# Minibinder variants against a Bacillales phosphoglycerate mutase

Let's begin with a glutamate. It sits in a loop of our target, phosphoglycerate mutase from Bacillales, and places a negative charge just ahead of a hydrophobic strand running valine, leucine, valine, phenylalanine. Our 63-residue minibinder is modelled against this stretch. Every structure and binding outcome here is a computational prediction, with nothing measured.

Here is the target: METFIYMVRHGESPKTEGNERTRGLTDKGKSDAYRITELLKGEGIEVFVSSPYQRAILTIQELARRSGQEVLVFEDLKERIFLNEDHRMPDEELFPLLDKSFSDPNFALQGGESNTICQNRSIAVLKELLKTYRGQKVALGTHGAVMTLMMGYYDKQYDMDFLLHTSKPDVYRMKFNDQELVEVKRLWCMR

And here is the starting binder: MKPGLLIIIILPIAHLELLLELQEANRRIAAAPPEEQERLYQEMLARPELREAGIEITLVPNR

This is the structural model for those sequences.
């Protein structure tokens, strides 16, 4: 029985408003969220799941609304915590930490978590989704680092290089046979 | 499928069985006449097992 997980990385988000949990989407991110809806409306997605972070919810909620489906939010799907949820980190500070994290999966700053901890908590949710919604199609609102860690659990090609080449937003359709990943297809096209 | 009603359900992972009941309840709310939807939503919110499980539910109004 085939199960499909559509990993939907959130659209562009401002770094200067709110905190990591509450920051939303830019105008471009909102526009791209409508493109996500158009891209996925014909896929027959039955279940909508998301990180608790607003930008991820916003990226899939219109598709969920049009499908007449609720959005199920799981805390353990939140982005990798590098320092804390109140600290907004510029890219020049973030990239070295990302690089170290993918070289040493136990690396963590005080107050943050390691890639290992982030992967373990997110995979626990994903495995349960694959069990509960076996044979169905699930959209999953997510983020760059945690998405890469979930995908990398199944296939080591999904590493730092993969993360650097994803976009905001992005869409990967993952095909599972029970708990086994058998195919990944990128559905998003930057235009 | 009926557009406009969006419900967000925030779950601790430990209560997935209750999740399936809430998804069914939401489908019944979405199928109800619009004038009944708010009442049915409030009835769902009043279930004591939600509070005991730490489940939060939010209705997002159609804009």
């Amino acid at each position: 029985m085939e199960t499909f997980i559509y990993m939907v990385r959130h659209g562009e988000s401002p770094k200067t408003e709110g905190n990591e949990r509450t920051r939303g989407l830019t105008d471009k991110g909102k526009s791209d969220a409508y493109r996500i809806t158009e891209l996925l409306k014909g896929e027959g997605i039955e279940v909508f799941v998301s990180s608790p972070y607003q930008r991820a919810i916003l990226t899939i909620q219109e598709l969920a609304r049009r499908s007449g489906q609720e959005v199920l939010v799981f805390e353990d799907l939140k982005e990798r915590i590098f320092l804390n949820e109140d600290h907004r980190m510029p890219d020049e500070e973030l990239f070295p930490l990302l690089d170290k994290s993918f070289s040493d999966p136990n690396f963590a700053l005080q107050g943050g978590e390691s890639n290992t901890i982030c992967q373990n908590r997110s995979i626990a949710v994903l495995k349960e989704l694959l069990k509960t919604y076996r044979g169905q199609k699930v959209a999953l609102g997510t983020h760059g680092a945690v998405m890469t860690l979930m995908m990398g659990y199944y296939d080591k090609q999904y590493d730092m290089d993969f993360l650097l080449h994803t976009s905001k937003p992005d869409v990967y359709r993952m095909k599972f046979n029970d708990q086994e990943l058998v195919e990944v297809k990128r559905l998003w096209c930057m235009r | 499928m009926k557009p406009g009603l969006l419900i967000i359900i925030i779950l601790p992972i430990a209560h997935l069985e209750l999740l399936l009941e809430l998804q069914e309840a939401n489908r019944r709310i979405a199928a109800a006449p619009p004038e009944e939807q708010e009442r049915l939503y409030q009835e769902m919110l009043a279930r004591p097992e939600l509070r005991e499980a730490g489940i939060e539910i939010t209705l997002v109004p159609n804009r």

That glutamate is the target's Glu70. The binder's first strand pairs with the strand that follows it, with Ile7, Ile9 and Leu11 making backbone hydrogen bonds to the target's Val71 and Val73. The binder's first helix lies alongside, presenting Leu16, Leu19, Gln23 and Asn26. A script chooses the changes, and each mutant is made from the best design so far, the incumbent, and compared with it.

1. We start with G4Y, in the binder's opening loop, and predicted binding is about the same. Gly4 only grazes the target's Arg65, and the tyrosine finds no lasting partner. The binder does shift: its Lys2 reaches the target's Gly68, Leu5 replaces Leu6 against the target's Gln61, and Ile7 and Ile9 lose their backbone bonds to Val71. Those differences may cancel out. We keep the starting design.

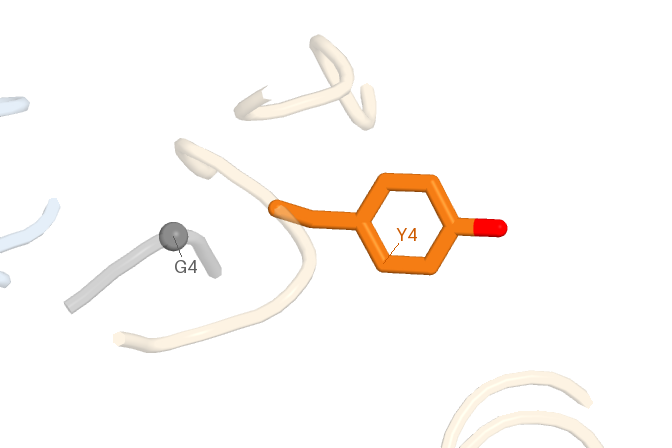
G4Y, with the old binder laid onto the new pose, the old side chain gray and the new one orange; target residues, blue in close-ups, are too distant to be drawn here. The close-ups each come from a single predicted structure, whose polar contacts are dashed; a bond that most other predictions lack is treated as absent in the text.

2. K2A/I7R, changing the opening loop and first strand together, is predicted to impair binding. In the incumbent, Lys2 brushes the target's Arg65 and Ile7 pairs with the backbone of Val71. The mutant cannot be placed reliably on the target. Arginine may suit this strand less well than isoleucine, but we cannot assign the loss to either change alone.

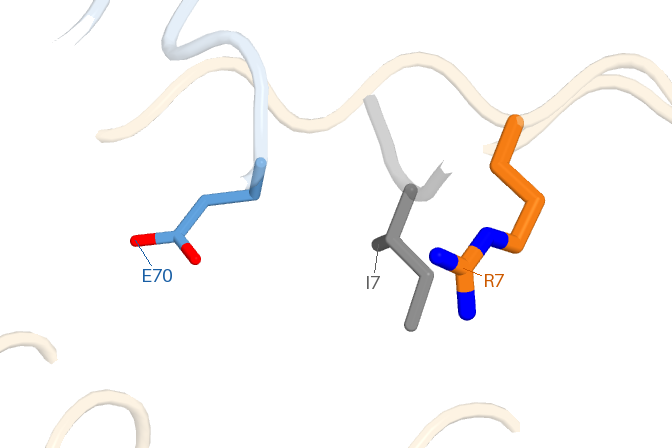
I7R near the target's Glu70, with the mutant laid onto the earlier design's pose.

3. With I9Y, in the middle of the first strand, the modelled interaction holds about level. Ile9 rests against the target's Glu70 and Leu72 and makes backbone bonds to Val71 and Val73. Tyr9 exchanges all that for packing against Val73. Perhaps the large ring compensates, though the contacts alone would suggest a loss. Isoleucine stays.

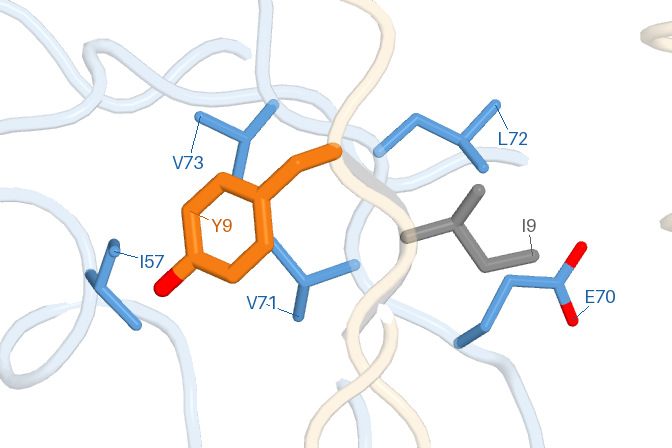
I9Y with the target's Ile57, Glu70, Val71, Leu72 and Val73.

4. N26Y, on the first helix, gives a predicted loss. Asn26 lies against the target's Glu70 and hydrogen-bonds to it, whereas the tyrosine mutant has no dependable docked position. A small amide is a natural partner for a carboxylate, and an aromatic ring is probably too bulky to take its place.

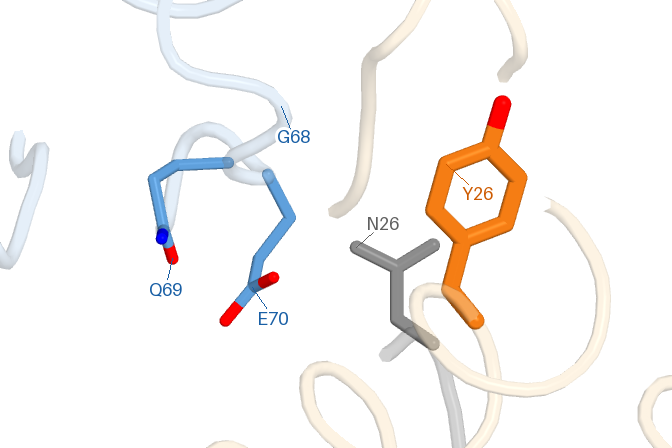
N26Y beside the target's Gly68, Gln69 and Glu70, overlaid on the earlier design's pose.

5. Now take L6I, at the start of the first strand. This mutant is predicted to bind worse. Leu6 nestles against Gln61 and Arg65 on a target helix, and with isoleucine the binder's placement becomes uncertain. The two side chains are equal in size, so shape is the likely issue: isoleucine branches closer to the backbone and may fit that helix less well.

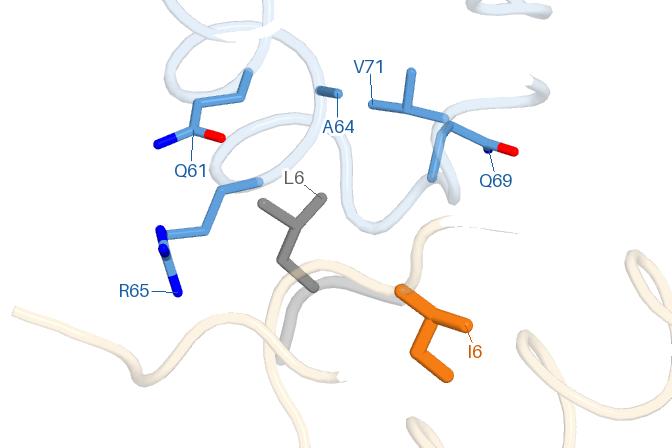
L6I among the target's Gln61, Ala64, Arg65, Gln69 and Val71, overlaid on the earlier design's pose.

6. One residue along, I7V makes no appreciable difference to predicted binding. Val7 preserves the backbone bond that Ile7 makes to the target's Val71, and it also leans on Glu70. Valine and isoleucine both branch at the beta carbon and favor strands, which may make them interchangeable here. The incumbent stands.

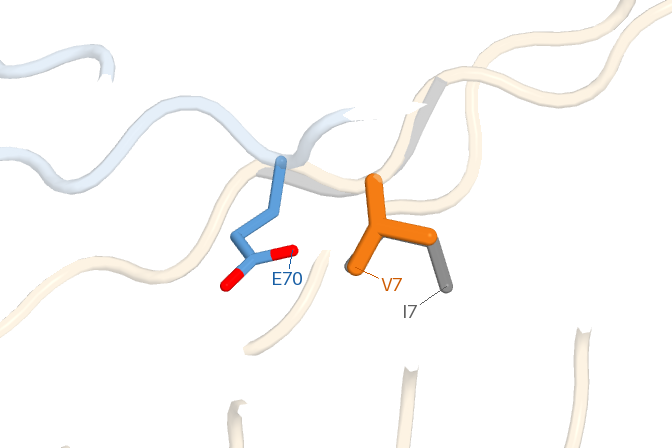
I7V beside the target's Glu70.

7. At the same position, I7A is predicted to diminish binding. Ile7 bonds to the target's Val71 through backbone atoms that alanine also has, yet no convincing complex emerges. Since valine is tolerated, we can infer that a beta-branched side chain helps hold the backbone extended and ready to pair.

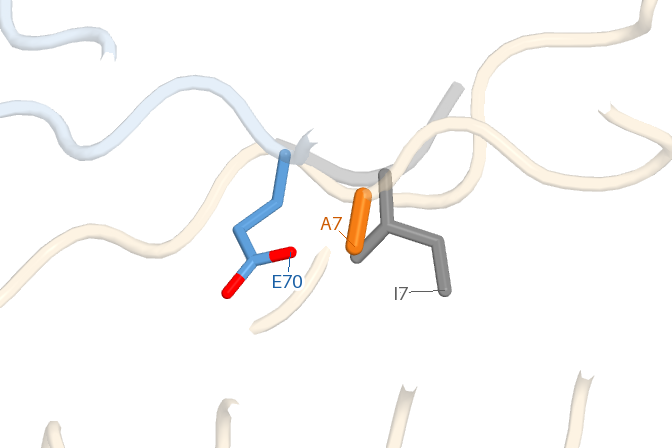
I7A beside the target's Glu70.

8. Move to the binder's tail for N62Y, and the modelled interaction gets weaker. Asn62 has only a glancing contact with the target's Arg65, but with tyrosine there the binder has no well-defined seat. So faint a contact does not explain the result, and we remain with the starting design.

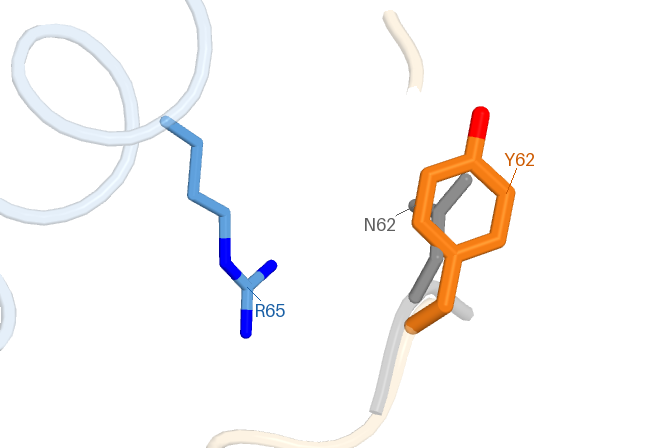
N62Y near the target's Arg65.

9. V60Q, on the binder's second strand, leaves predicted binding essentially unchanged. Val60 skims the target's Arg65, while the longer glutamine hydrogen-bonds to Gln61. A polar group gives up bonds to water when it bonds to a protein, which may be why this one brings no net benefit. We keep valine.

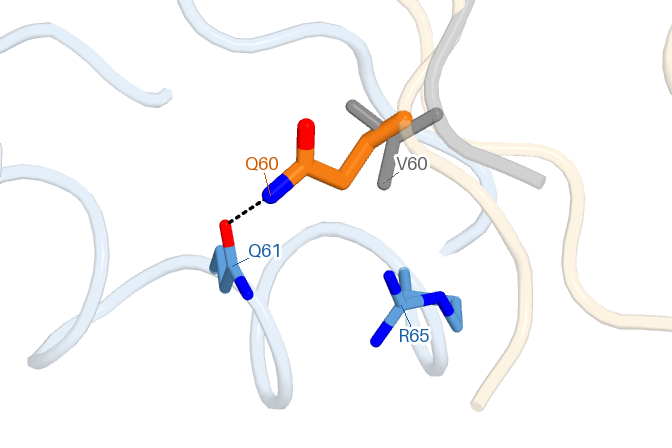
V60Q with the target's Gln61 and Arg65.

10. L16R, on the first helix, produces a large predicted gain. Leu16 sits against the target's Phe74 and Glu128, and Arg16 lies against Thr132 instead. Arginine's long chain and charged tip may suit this polar stretch of target helix, with the acidic Glu128 nearby. No salt bridge appears, however, and the contacts do not fully explain the size of the gain. This mutant becomes the incumbent.

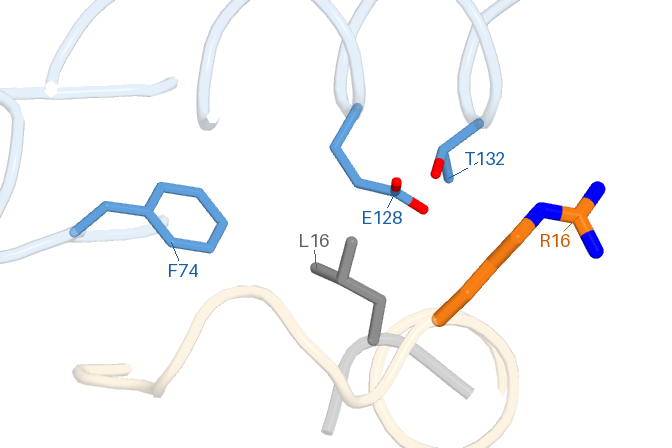
L16R with the target's Phe74, Glu128 and Thr132.

11. Farther along that helix, Q23N is predicted to impair binding severely. In the incumbent, Gln23 hydrogen-bonds to the target's Glu70 and Tyr133 and fits against both, as well as Leu72. The mutant has no trustworthy placement. Asparagine offers the same amide on a chain one carbon shorter, so reach is probably what it lacks. Glutamine stays.

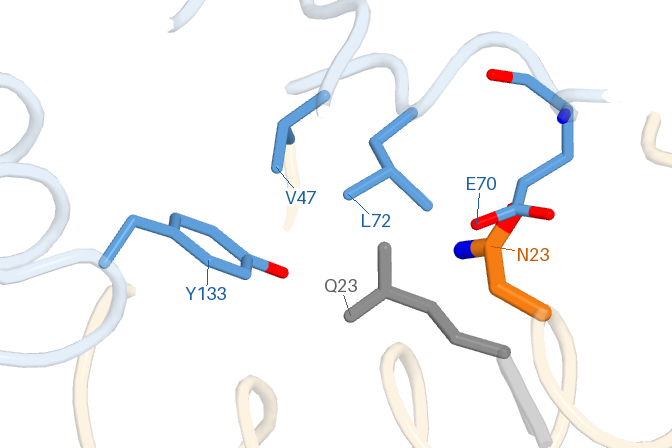
Q23N among the target's Val47, Glu70, Leu72 and Tyr133, overlaid on the earlier design's pose.

12. Back on the first strand, I9V brings a predicted loss. Val9 retains the backbone bonds to the target's Val71 and Val73 and the contact with Leu72, but no longer reaches Glu70. Elsewhere, the binder's Ile13 leaves the target's Glu128, Ala14 meets Phe74 and Glu128, and Asn26 settles against Glu70. Tyrosine at position 9 also gives up Glu70, without penalty, so that contact is an incomplete explanation. Side-chain bulk may matter, though the two mutants come from different incumbents.

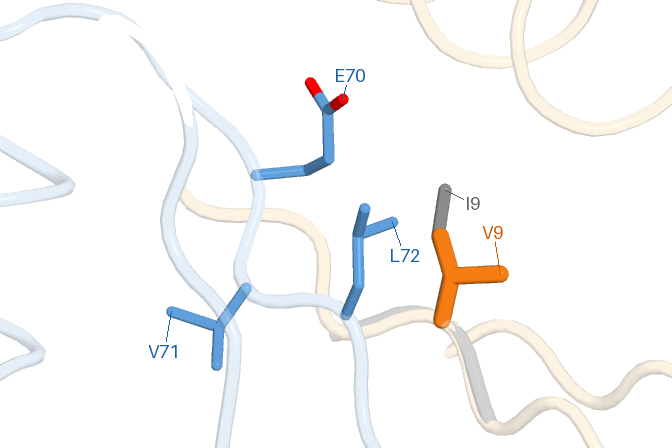
I9V with the target's Glu70, Val71 and Leu72.

13. With A30Q, late in the first helix, the modelled interaction gets much stronger. Ala30 has no consistent contact with the target, while Gln30 hydrogen-bonds to the backbone of the target's Gly68. The longer, polar side chain plausibly spans a gap and ties this end of the helix to the loop carrying Glu70. We carry A30Q forward with L16R.

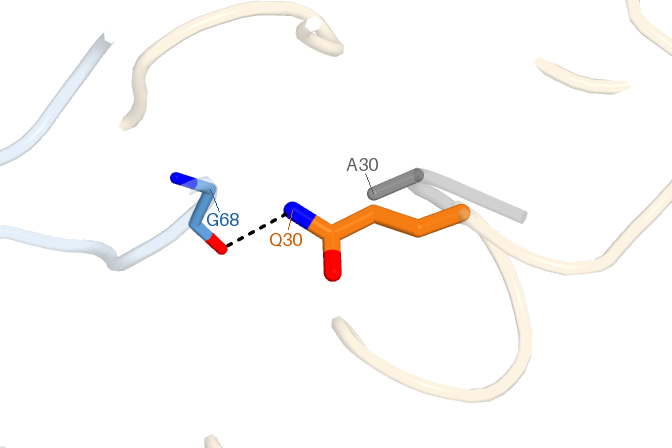
A30Q beside the target's Gly68.

14. A14G, in the loop between the first strand and first helix, is predicted to improve binding. Ala14 has no regular partner in the incumbent, but the backbone of Gly14 hydrogen-bonds to the target's Glu128, and neighboring Ile13 gains contact with the target's Val125. Glycine's flexibility may let the loop settle closer. Notice that Gln30 loses its bond to Gly68, so that bond may not be the whole story of A30Q. Gly14 joins the incumbent.

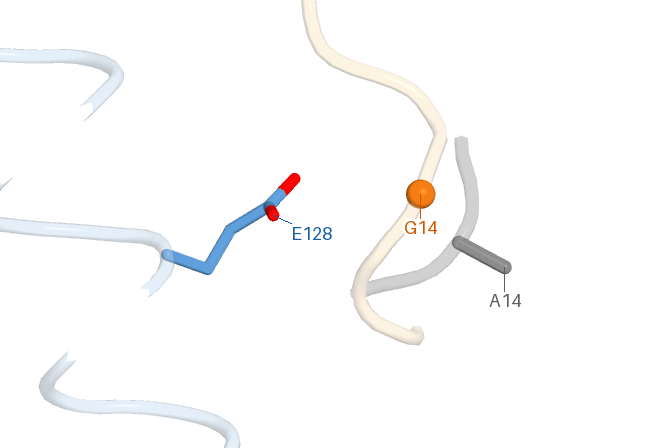
A14G beside the target's Glu128.

15. G4D/L5D puts two aspartates in the opening loop and is predicted to boost binding. Where Gly4 hardly meets the target's Arg65, Asp4 bonds to it through its own backbone. Position 5 has no persistent contact before or after, and the binder's Leu6 and Ile8 now press against the target's Val71. Negative charge may draw the loop toward the arginine, but we cannot separate the two changes. Both are carried forward.

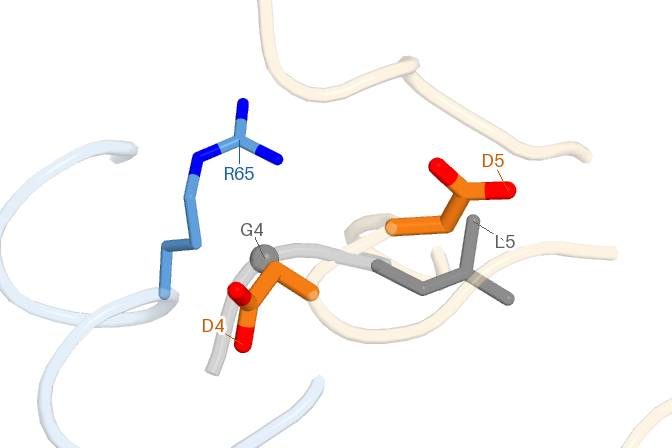
G4D/L5D near the target's Arg65.

16. We return to the first helix with Q23Y, a mutant predicted to bind far worse. Gln23 links the target's Glu70 and Tyr133 through hydrogen bonds and close packing, and with tyrosine the complex is no longer modelled with confidence. Taken with the asparagine result, this suggests a spot that needs glutamine's particular length and flexibility, which neither a shorter amide nor a rigid ring supplies. The incumbent stands.

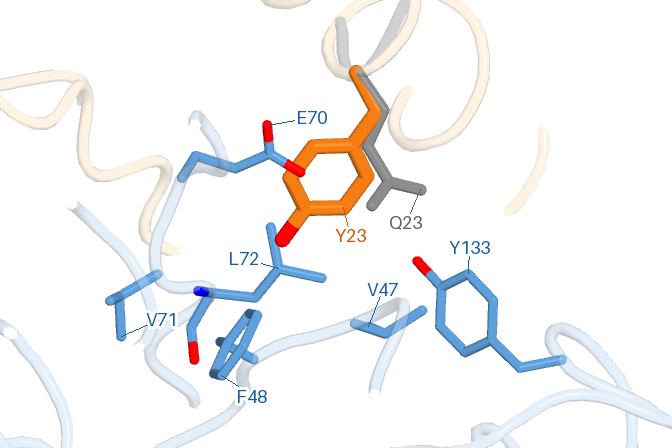
Q23Y among the target's Val47, Phe48, Glu70, Val71, Leu72 and Tyr133, overlaid on the earlier design's pose.

The best design overall, then, carries G4D/L5D/A14G/L16R/A30Q. It is predicted to bind far better than the start, and its interface is modelled with confidence.

Here is its sequence: MKPDDLIIIILPIGHRELLLELQEANRRIQAAPPEEQERLYQEMLARPELREAGIEITLVPNR

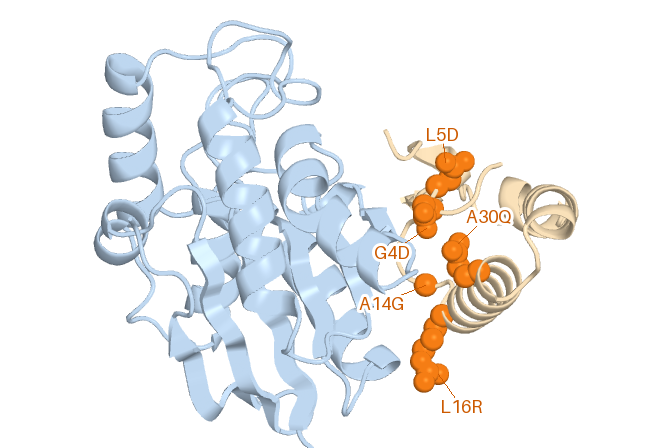
The whole final complex, with the target pale blue, the binder pale orange and the side chains that differ from the start as orange spheres.

So what does this target want from a binder? The predictions favor a hydrophobic strand, binder positions 6 to 11, paired with the backbone of the target's Val71 and Val73. They prefer leucine at 6, a beta-branched residue at 7, and something larger than valine at 9, where isoleucine and tyrosine both serve. The binder's Ile13 and Leu19, neither varied here, extend the hydrophobic contact over the target's Phe74, Val125 and Leu72.

Around that strand, the predictions favor polar side chains of suitable length: glutamine at 23 for the target's Glu70 and Tyr133, asparagine at 26 for Glu70, arginine at 16 against Thr132, and glutamine at 30, although it holds no steady contact in the final complex. In the binder's loops they favor glycine at 14, by the target's Glu128, and the aspartate pair at 4 and 5, near Arg65.

They argue against isoleucine at 6, alanine at 7, valine at 9, the K2A/I7R combination, and tyrosine at 26 or 62. The largest predicted losses come from shortening or enlarging the binder's Gln23, a partner of the glutamate we began with.